Scientist: The target is a bacterial BrnT family toxin: MRITFDPTKRDKTLSERGLDFDDAALIFAGVTLEVEDTRKDYDEMRVICYGLLEGRMIVVGYTPRGADRHVFSMRKANEREQKRIAPLLKV

The starting nanobody is: EVQLLESGGGEVQPGGSLRLSCAASGFTLSSYFMSWYRQAPGKQREWVSTIYYDGSTYYAESVKGRFTISRDNAKNTLYLQMSSLRAEDTAVYYCAKERKGVMSNNPNLPEYWGQGTLVTVKP

A model of the two together, with the target as the first chain:
Amino acid sequence: MRITFDPTKRDKTLSERGLDFDDAALIFAGVTLEVEDTRKDYDEMRVICYGLLEGRMIVVGYTPRGADRHVFSMRKANEREQKRIAPLLKV
Amino acid sequence: EVQLLESGGGEVQPGGSLRLSCAASGFTLSSYFMSWYRQAPGKQREWVSTIYYDGSTYYAESVKGRFTISRDNAKNTLYLQMSSLRAEDTAVYYCAKERKGVMSNNPNLPEYWGQGTLVTVKP
């Protein structure tokens, strides 16, 4: 699986949140729930992916690019998301 | 009424190829995330591949580089081109309509399923 991202945004997120965009590949390889983000009229499709990294629920924002995923956001899921999404991630 | 009709399954030698088809009716196929899943004997149904609205495609690691998902919007039909087939690819293959705006590699979430088509790769 190929992941792309803005290096500046990757470095900022790693510095500020301790989350590395390169680790999104591990999240995508596991059990996930993905929802199209239609809250705004974006130029490209945006997808919100809920998954697990080292047992922690992480929320990854990406834009599909053919066979690649362009990651633009990573953050920890908040408490409401964890309660709502955790049952849907169990297979 | 939503229908998904798979075809193209059969027996094949290792290293061989098959193309599966899924004719969709009752909805516009390109308005949904559309997926293939498979179920080998004695195993849980597992995600294989998904095609997104914009034509982006994603694959399970076990089939990446060997399988190609595609669609023909004019025929409202989903395809799975399978090549370099191995014994472990033996399974019933299912076409799945995901829920609007949702994609998951969880087989409990798709909204509608086809009846499946059997692919057997001889040992």

Colleague: Every structure and effect on binding here is a computed prediction, presumably a reasonable guess but not a measurement.

Scientist: Numbering each chain sequentially, the first step is Y58R in the binder's CDR2. What happens?

Colleague: Tyr58 hydrogen-bonds to the backbone of target Asp68 and rests against Arg69. The mutant scores below the parent, meaning the best design so far, and has no reliable pose. One possible reason is that it replaces a ring with a positive charge near the target's arginine.

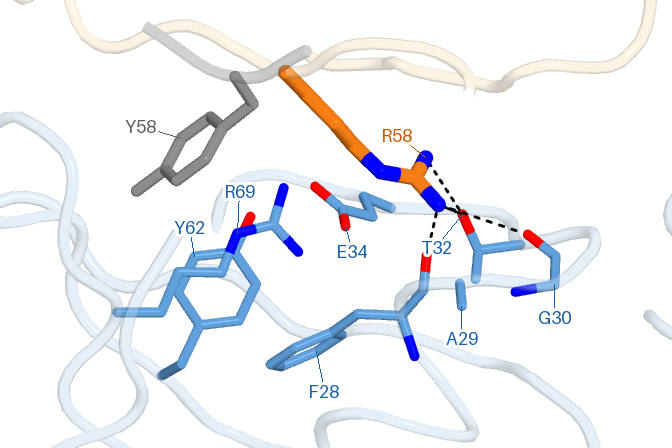
Y58R near target Tyr62 and Arg69, with the old side chain gray, the new one orange and target residues blue. Only one of the repeated predictions is pictured each time, with dashes for its possible hydrogen bonds; only those that persist from model to model count as bonds in the text.

Scientist: What about F33I/S56Y?

Colleague: Phe33 in CDR1 lies against target Met45, while Ser56 in CDR2 touches target Gly66 and hydrogen-bonds to its backbone. This is a poorer predicted binder than the parent. Its placement is uncertain, and either the lost ring at 33 or the added bulk at 56 could be responsible.

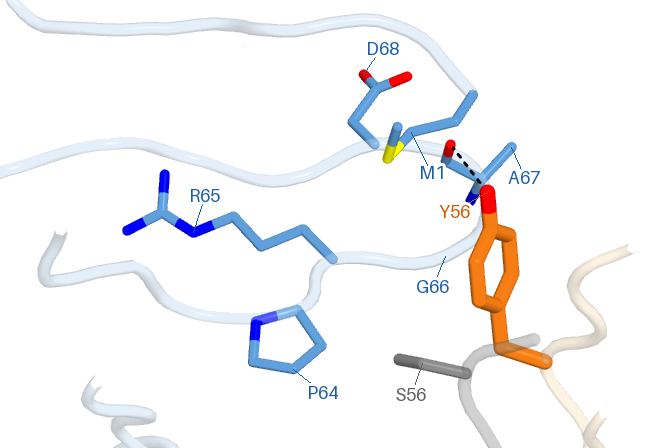
S56Y beside target Pro64, Arg65 and Gly66.

Scientist: How does S56N/G101N fare?

Colleague: Besides Ser56 and its bond to target Gly66, this changes Gly101 in CDR3, which pairs backbone to backbone with target Glu36. The combination is predicted to be damaging. No clear pose emerges. Glycine may allow a loop shape that asparagine resists, but the two mutations cannot be separated here.

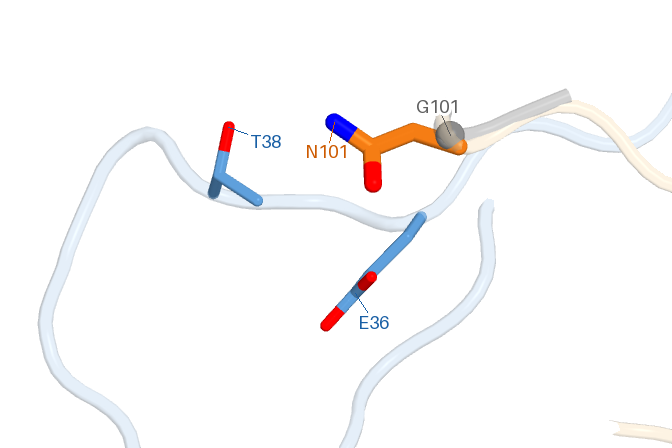
G101N with target Glu36 and Thr38.

Scientist: And N105L, further along CDR3?

Colleague: Asn105 hydrogen-bonds to the target backbone at Gly30 and Thr32. With leucine, the design scores below the parent. There is no dependable pose, but leucine is similar in size and has no side-chain hydrogen bonds to offer, so the missing amide is a likely cause.

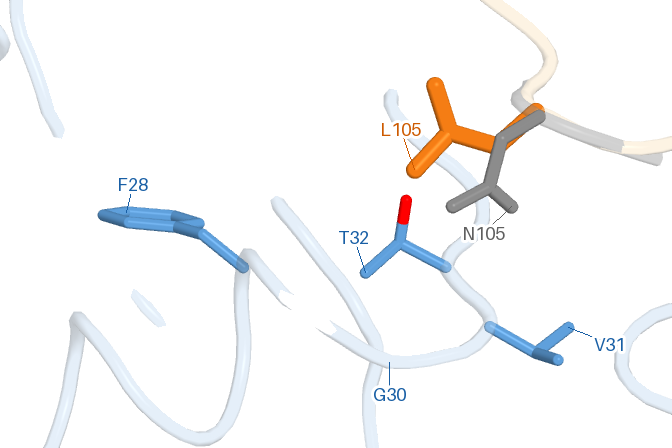
N105L laid onto the parent's pose, near target Gly30, Val31 and Thr32.

Scientist: What does T57W/N105W do?

Colleague: Thr57 in CDR2 shares a backbone hydrogen bond with target Gly66, and Asn105 holds target Gly30 and Thr32. The two tryptophans make a poorer predicted binder, with no settled position on the target. Either large ring might disturb these close backbone contacts, and the amide at 105 is again missing.

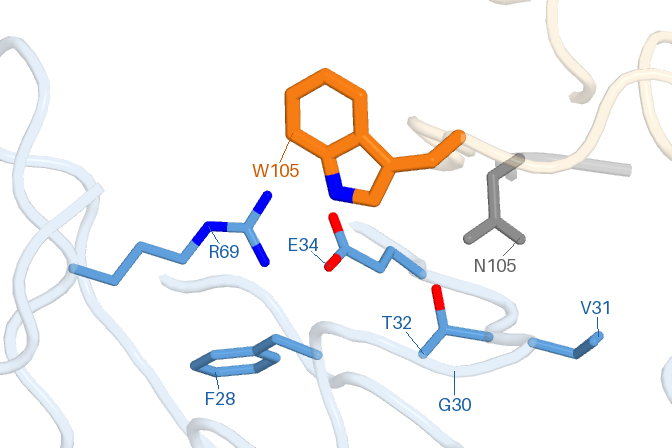
N105W near target Phe28, Gly30 and Thr32.

Scientist: Next comes Y58L/N105T. How does it compare?

Colleague: Tyr58 meets target Asp68 and Arg69, and Asn105 bonds to target Gly30 and Thr32. Replacing both is predicted to be damaging, so the starting design remains the parent. The new contacts are unclear. Leucine lacks a flat aromatic face, and threonine, though polar, may be too short to stand in for asparagine.

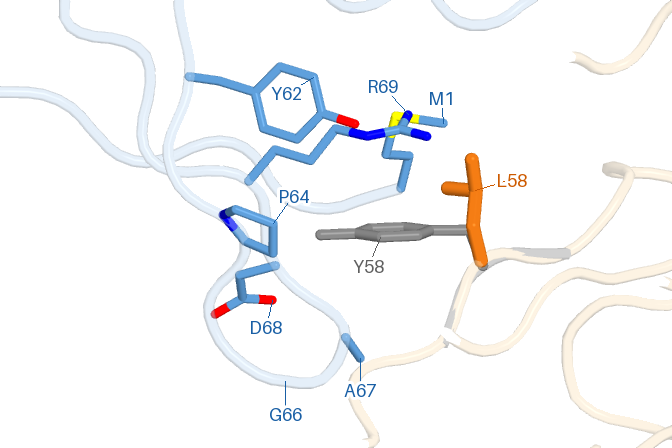
Y58L laid onto the parent's pose, by target Pro64, Asp68 and Arg69.

Scientist: What comes of D54N in CDR2?

Colleague: Asp54 sits against target Met45. The mutant scores far above the parent and takes its place. Asn54 keeps the Met45 contact and adds a hydrogen bond to the backbone of target Pro64, while binder Asn106 loses touch with target Val91.

Proline's backbone can only accept a hydrogen bond, and asparagine can donate one where charged aspartate cannot. That probably explains the gain, perhaps helped by removing a charge beside the nonpolar methionine.

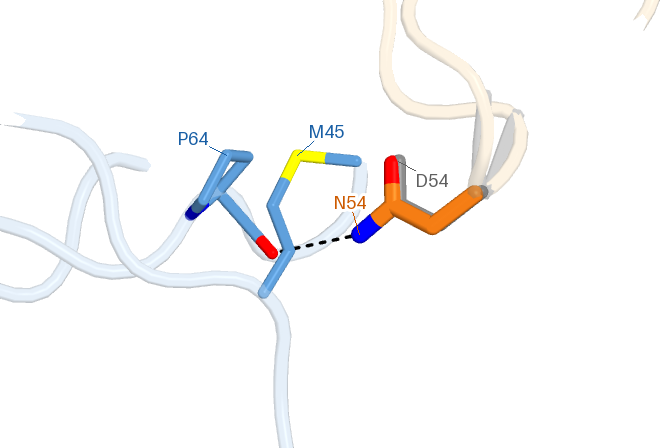
D54N with target Met45 and Pro64.

Scientist: With Asn54 carried forward, what does S104G do?

Colleague: Ser104 in CDR3 hydrogen-bonds to the backbone of target Thr32 and leans on Leu33. Glycine gives a far poorer predicted binder, which cannot be placed with confidence. Removing the side chain takes away the hydroxyl and may also loosen the loop where it follows the target's strand.

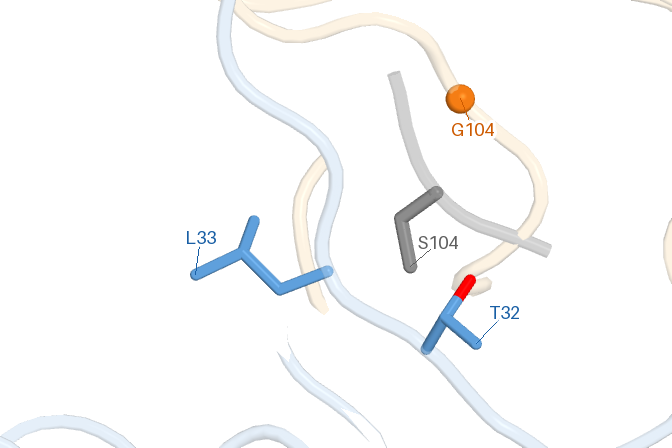
S104G with target Thr32 and Leu33.

Scientist: And S56N on its own?

Colleague: In this parent, Ser56 nestles against target Pro64 and Gly66 and bonds to the Gly66 backbone. The mutation is predicted to be severely damaging. Asn56 touches Pro64 and bonds to its backbone, while binder Asn54 loses its own bond there and binder Thr57 loses its backbone bond to Gly66. Binder Tyr52 gains contact with target Met45, but the longer side chain seems to compete with Asn54 and unsettle the loop.

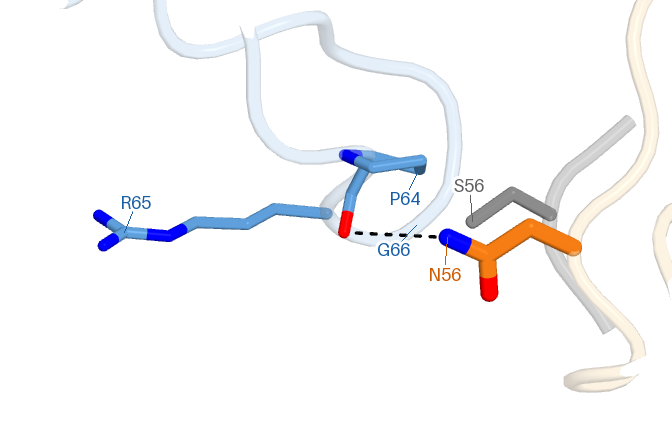
S56N beside target Pro64, Arg65 and Gly66.

Scientist: What is the prediction for F33P?

Colleague: Phe33 provides CDR1's contact with target Met45. With proline there, the design scores far below the parent and has no trustworthy pose. Proline probably cannot cover the methionine as the aromatic ring does, and it may distort the binder's backbone too.

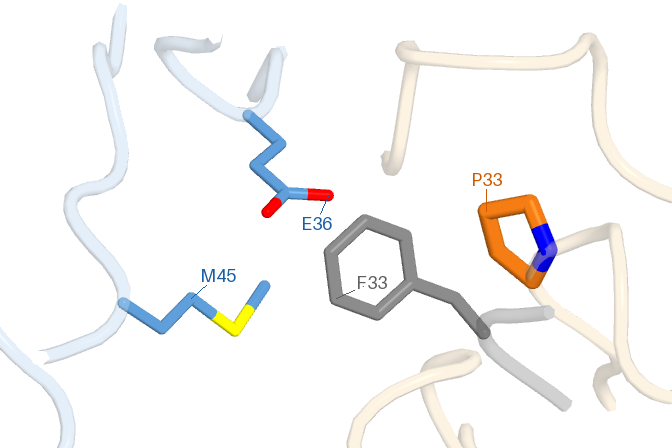
F33P with target Glu36 and Met45.

Scientist: How about M103A in CDR3?

Colleague: Met103 pairs its backbone with that of target Glu34 and also lies against that residue. The alanine version is a better predicted binder and becomes the parent. Ala103 keeps the backbone bond and gives up the packing. The backbone pairing seems to be what matters, and a long nonpolar side chain may offer little beside a charged glutamate, though the contacts alone do not explain the gain.

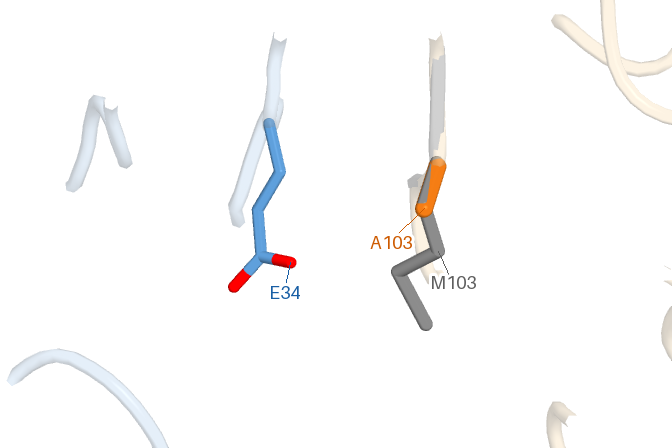
M103A with target Glu34.

Scientist: The parent now carries D54N/M103A. What happens with Y52H?

Colleague: Tyr52 in CDR2 hydrogen-bonds to target Glu34 and Tyr62 and presses against Pro64. Histidine is predicted to be highly damaging, and the pose becomes uncertain. It is aromatic and can form hydrogen bonds, but it probably falls short of the partners that tyrosine reaches.

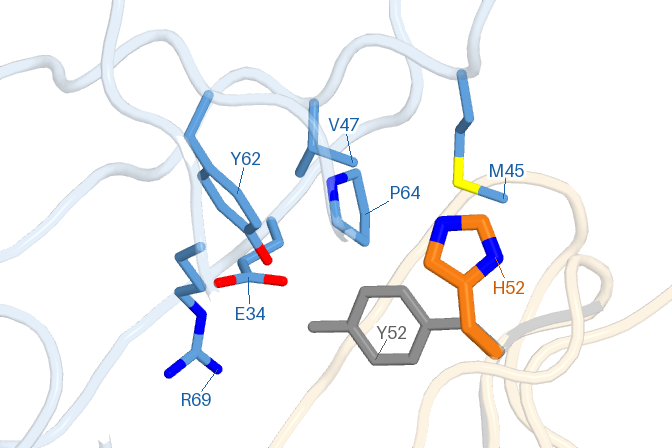
Y52H laid onto the parent's pose, among target Glu34, Tyr62 and Pro64.

Scientist: And Y52I at the same position?

Colleague: The same contacts with target Glu34, Tyr62 and Pro64 are at stake. This mutant scores far below the parent, with no convincing pose. Isoleucine has neither ring nor hydroxyl, and together the two substitutions suggest that the site depends on tyrosine's length and polar tip.

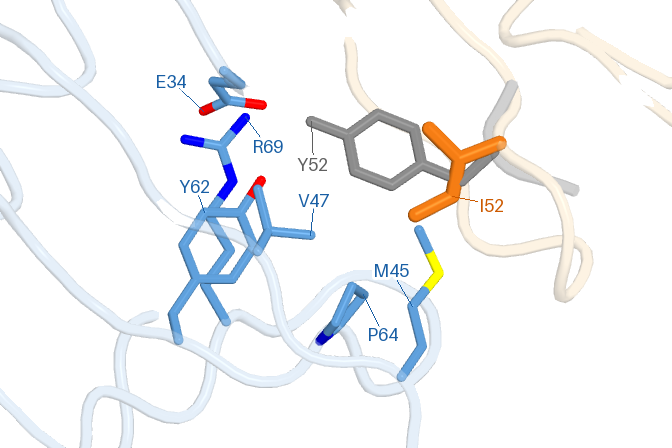
Y52I among target Glu34, Tyr62 and Pro64.

Scientist: Where does S56H/S104Y land?

Colleague: Ser56 fits against target Pro64 and Gly66, and Ser104 bonds to the backbone of target Thr32. The result is a much poorer predicted binder, whose contacts cannot be read reliably. Both serines lie close to the target's main chain, so a ring could plausibly crowd either site.

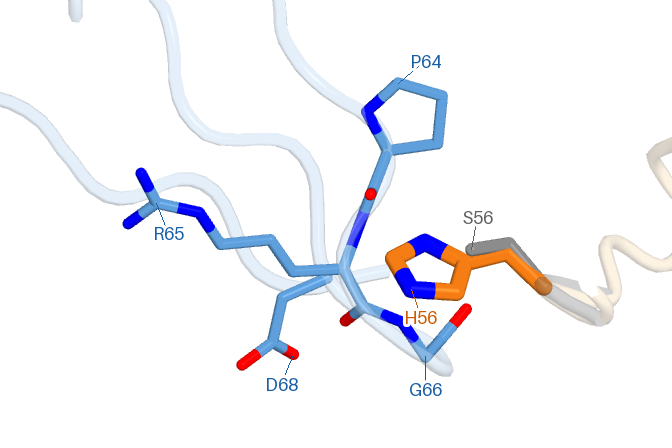
S56H laid onto the parent's pose, beside target Pro64, Arg65 and Gly66.

Scientist: What about S104N alone?

Colleague: It replaces the serine that bonds to target Thr32, and the design scores far below the parent. Asn104 only grazes target Thr32, Leu33 and Glu34, and binder Asn106 loses a hydrogen bond to the backbone of target Lys90. Since glycine also fares badly, neither smallness nor polarity alone seems enough. The position appears to need a hydroxyl on a short side chain.

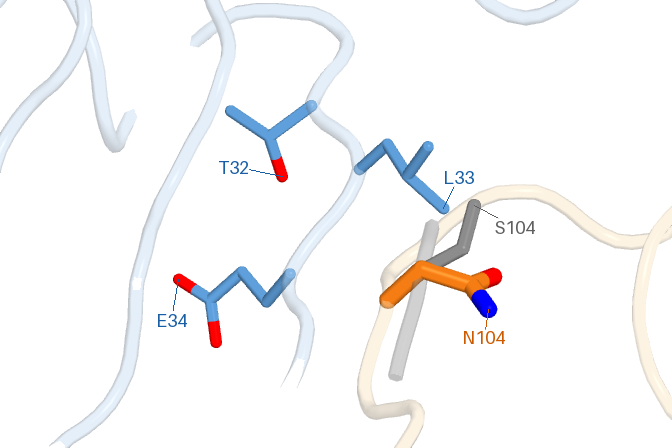
S104N along target Thr32, Leu33 and Glu34.

Scientist: How does N54D/Y58K turn out?

Colleague: Asn54 touches target Met45 and bonds to the Pro64 backbone. Tyr58 rests on target Pro64 and Arg69 and bonds to the Asp68 backbone. Together the mutations are predicted to be strongly damaging.

Asp54 touches Pro64 without the hydrogen bond. Lys58 bonds to target Thr32 and the Phe28 backbone, but brings its positive charge close to Arg69. Both that repulsion and the reversal of D54N probably contribute.

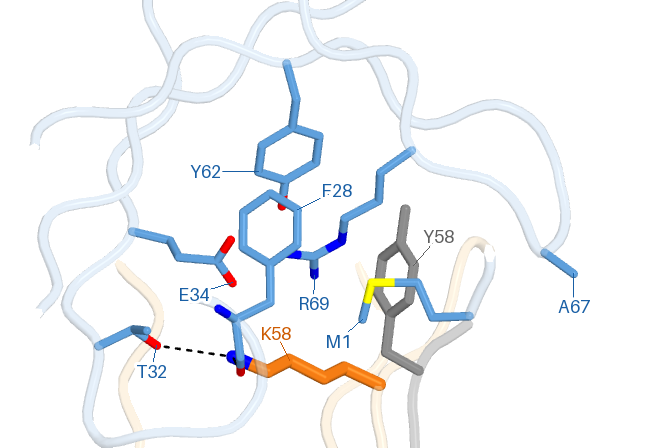
Y58K with target Phe28, Thr32 and Arg69.

Scientist: What does Y58F/E98G do?

Colleague: Tyr58 has those same contacts with target Pro64, Asp68 and Arg69, while Glu98 in CDR3 makes no lasting contact with the target. The pair is predicted to be advantageous and is kept.

Phe58 gives up the hydrogen bond but lies against target Pro64, Ala67, Asp68 and Arg69, and Gly98 likewise has no consistent partner in place of Glu98. Binder Ser56 gains a bond to the Pro64 backbone, while binder Asn105 loses contact with target Val31. The ring at 58 seems to matter more than the hydroxyl, although the gain could come from either mutation.

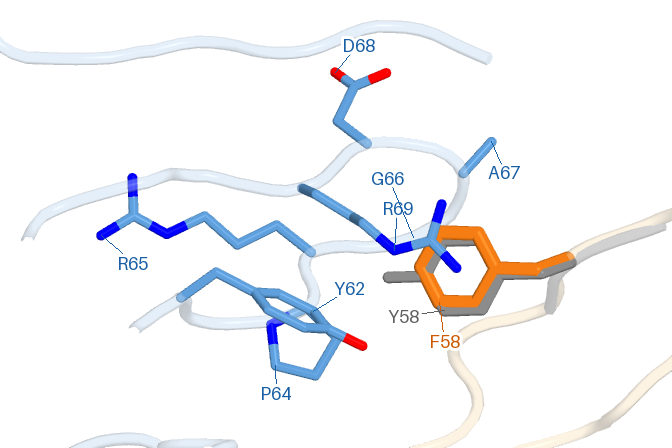
Y58F with target Pro64, Ala67, Asp68 and Arg69.

Scientist: Which design is best overall?

Colleague: The one carrying D54N/Y58F/E98G/M103A, a far better predicted binder than the start, with a confidently modelled interface: EVQLLESGGGEVQPGGSLRLSCAASGFTLSSYFMSWYRQAPGKQREWVSTIYYNGSTFYAESVKGRFTISRDNAKNTLYLQMSSLRAEDTAVYYCAKGRKGVASNNPNLPEYWGQGTLVTVKP

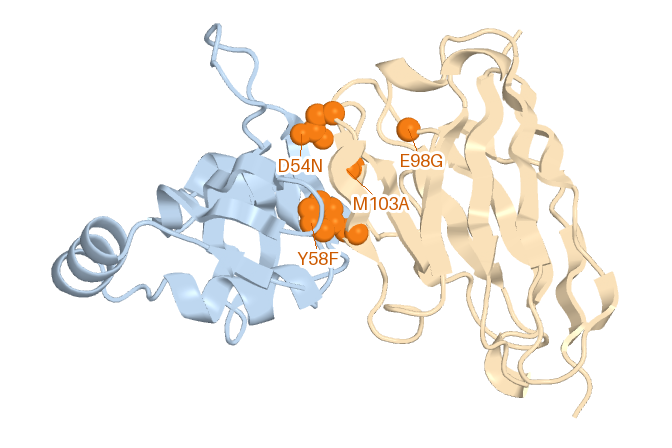
The whole final complex, with the target pale blue, the binder pale orange and side chains that differ from the start as orange spheres.

Scientist: So what does this target want from a binder?

Colleague: The predictions favor hydrogen bonds to its exposed backbone, made by side chains of closely matched size. In CDR2, that means a neutral donor, Asn54, and a small Ser56 against the target's Pro64 to Gly66 loop, supported by the backbone of Thr57. In CDR3, Gly101 and Ala103 pair with the target strand at Glu36 and Glu34, needing no long side chain. Ser104 and Asn105 continue along the target backbone at Thr32 and Gly30, while Asn106 and Leu109, both untested, meet target Leu88.

They also favor aromatic rings around those bonds: Phe33 on target Met45, Tyr52 reaching target Glu34 and Tyr62, and Phe58 against target Pro64 and Arg69. Tyr53, also untested, contacts target Glu36 and Met45.

They argue against a negative charge at binder position 54, a positive charge at 58, and losing the rings at 33 or 52. They likewise disfavor enlarging either serine, trimming Ser104 to glycine, or removing the amide of Asn105.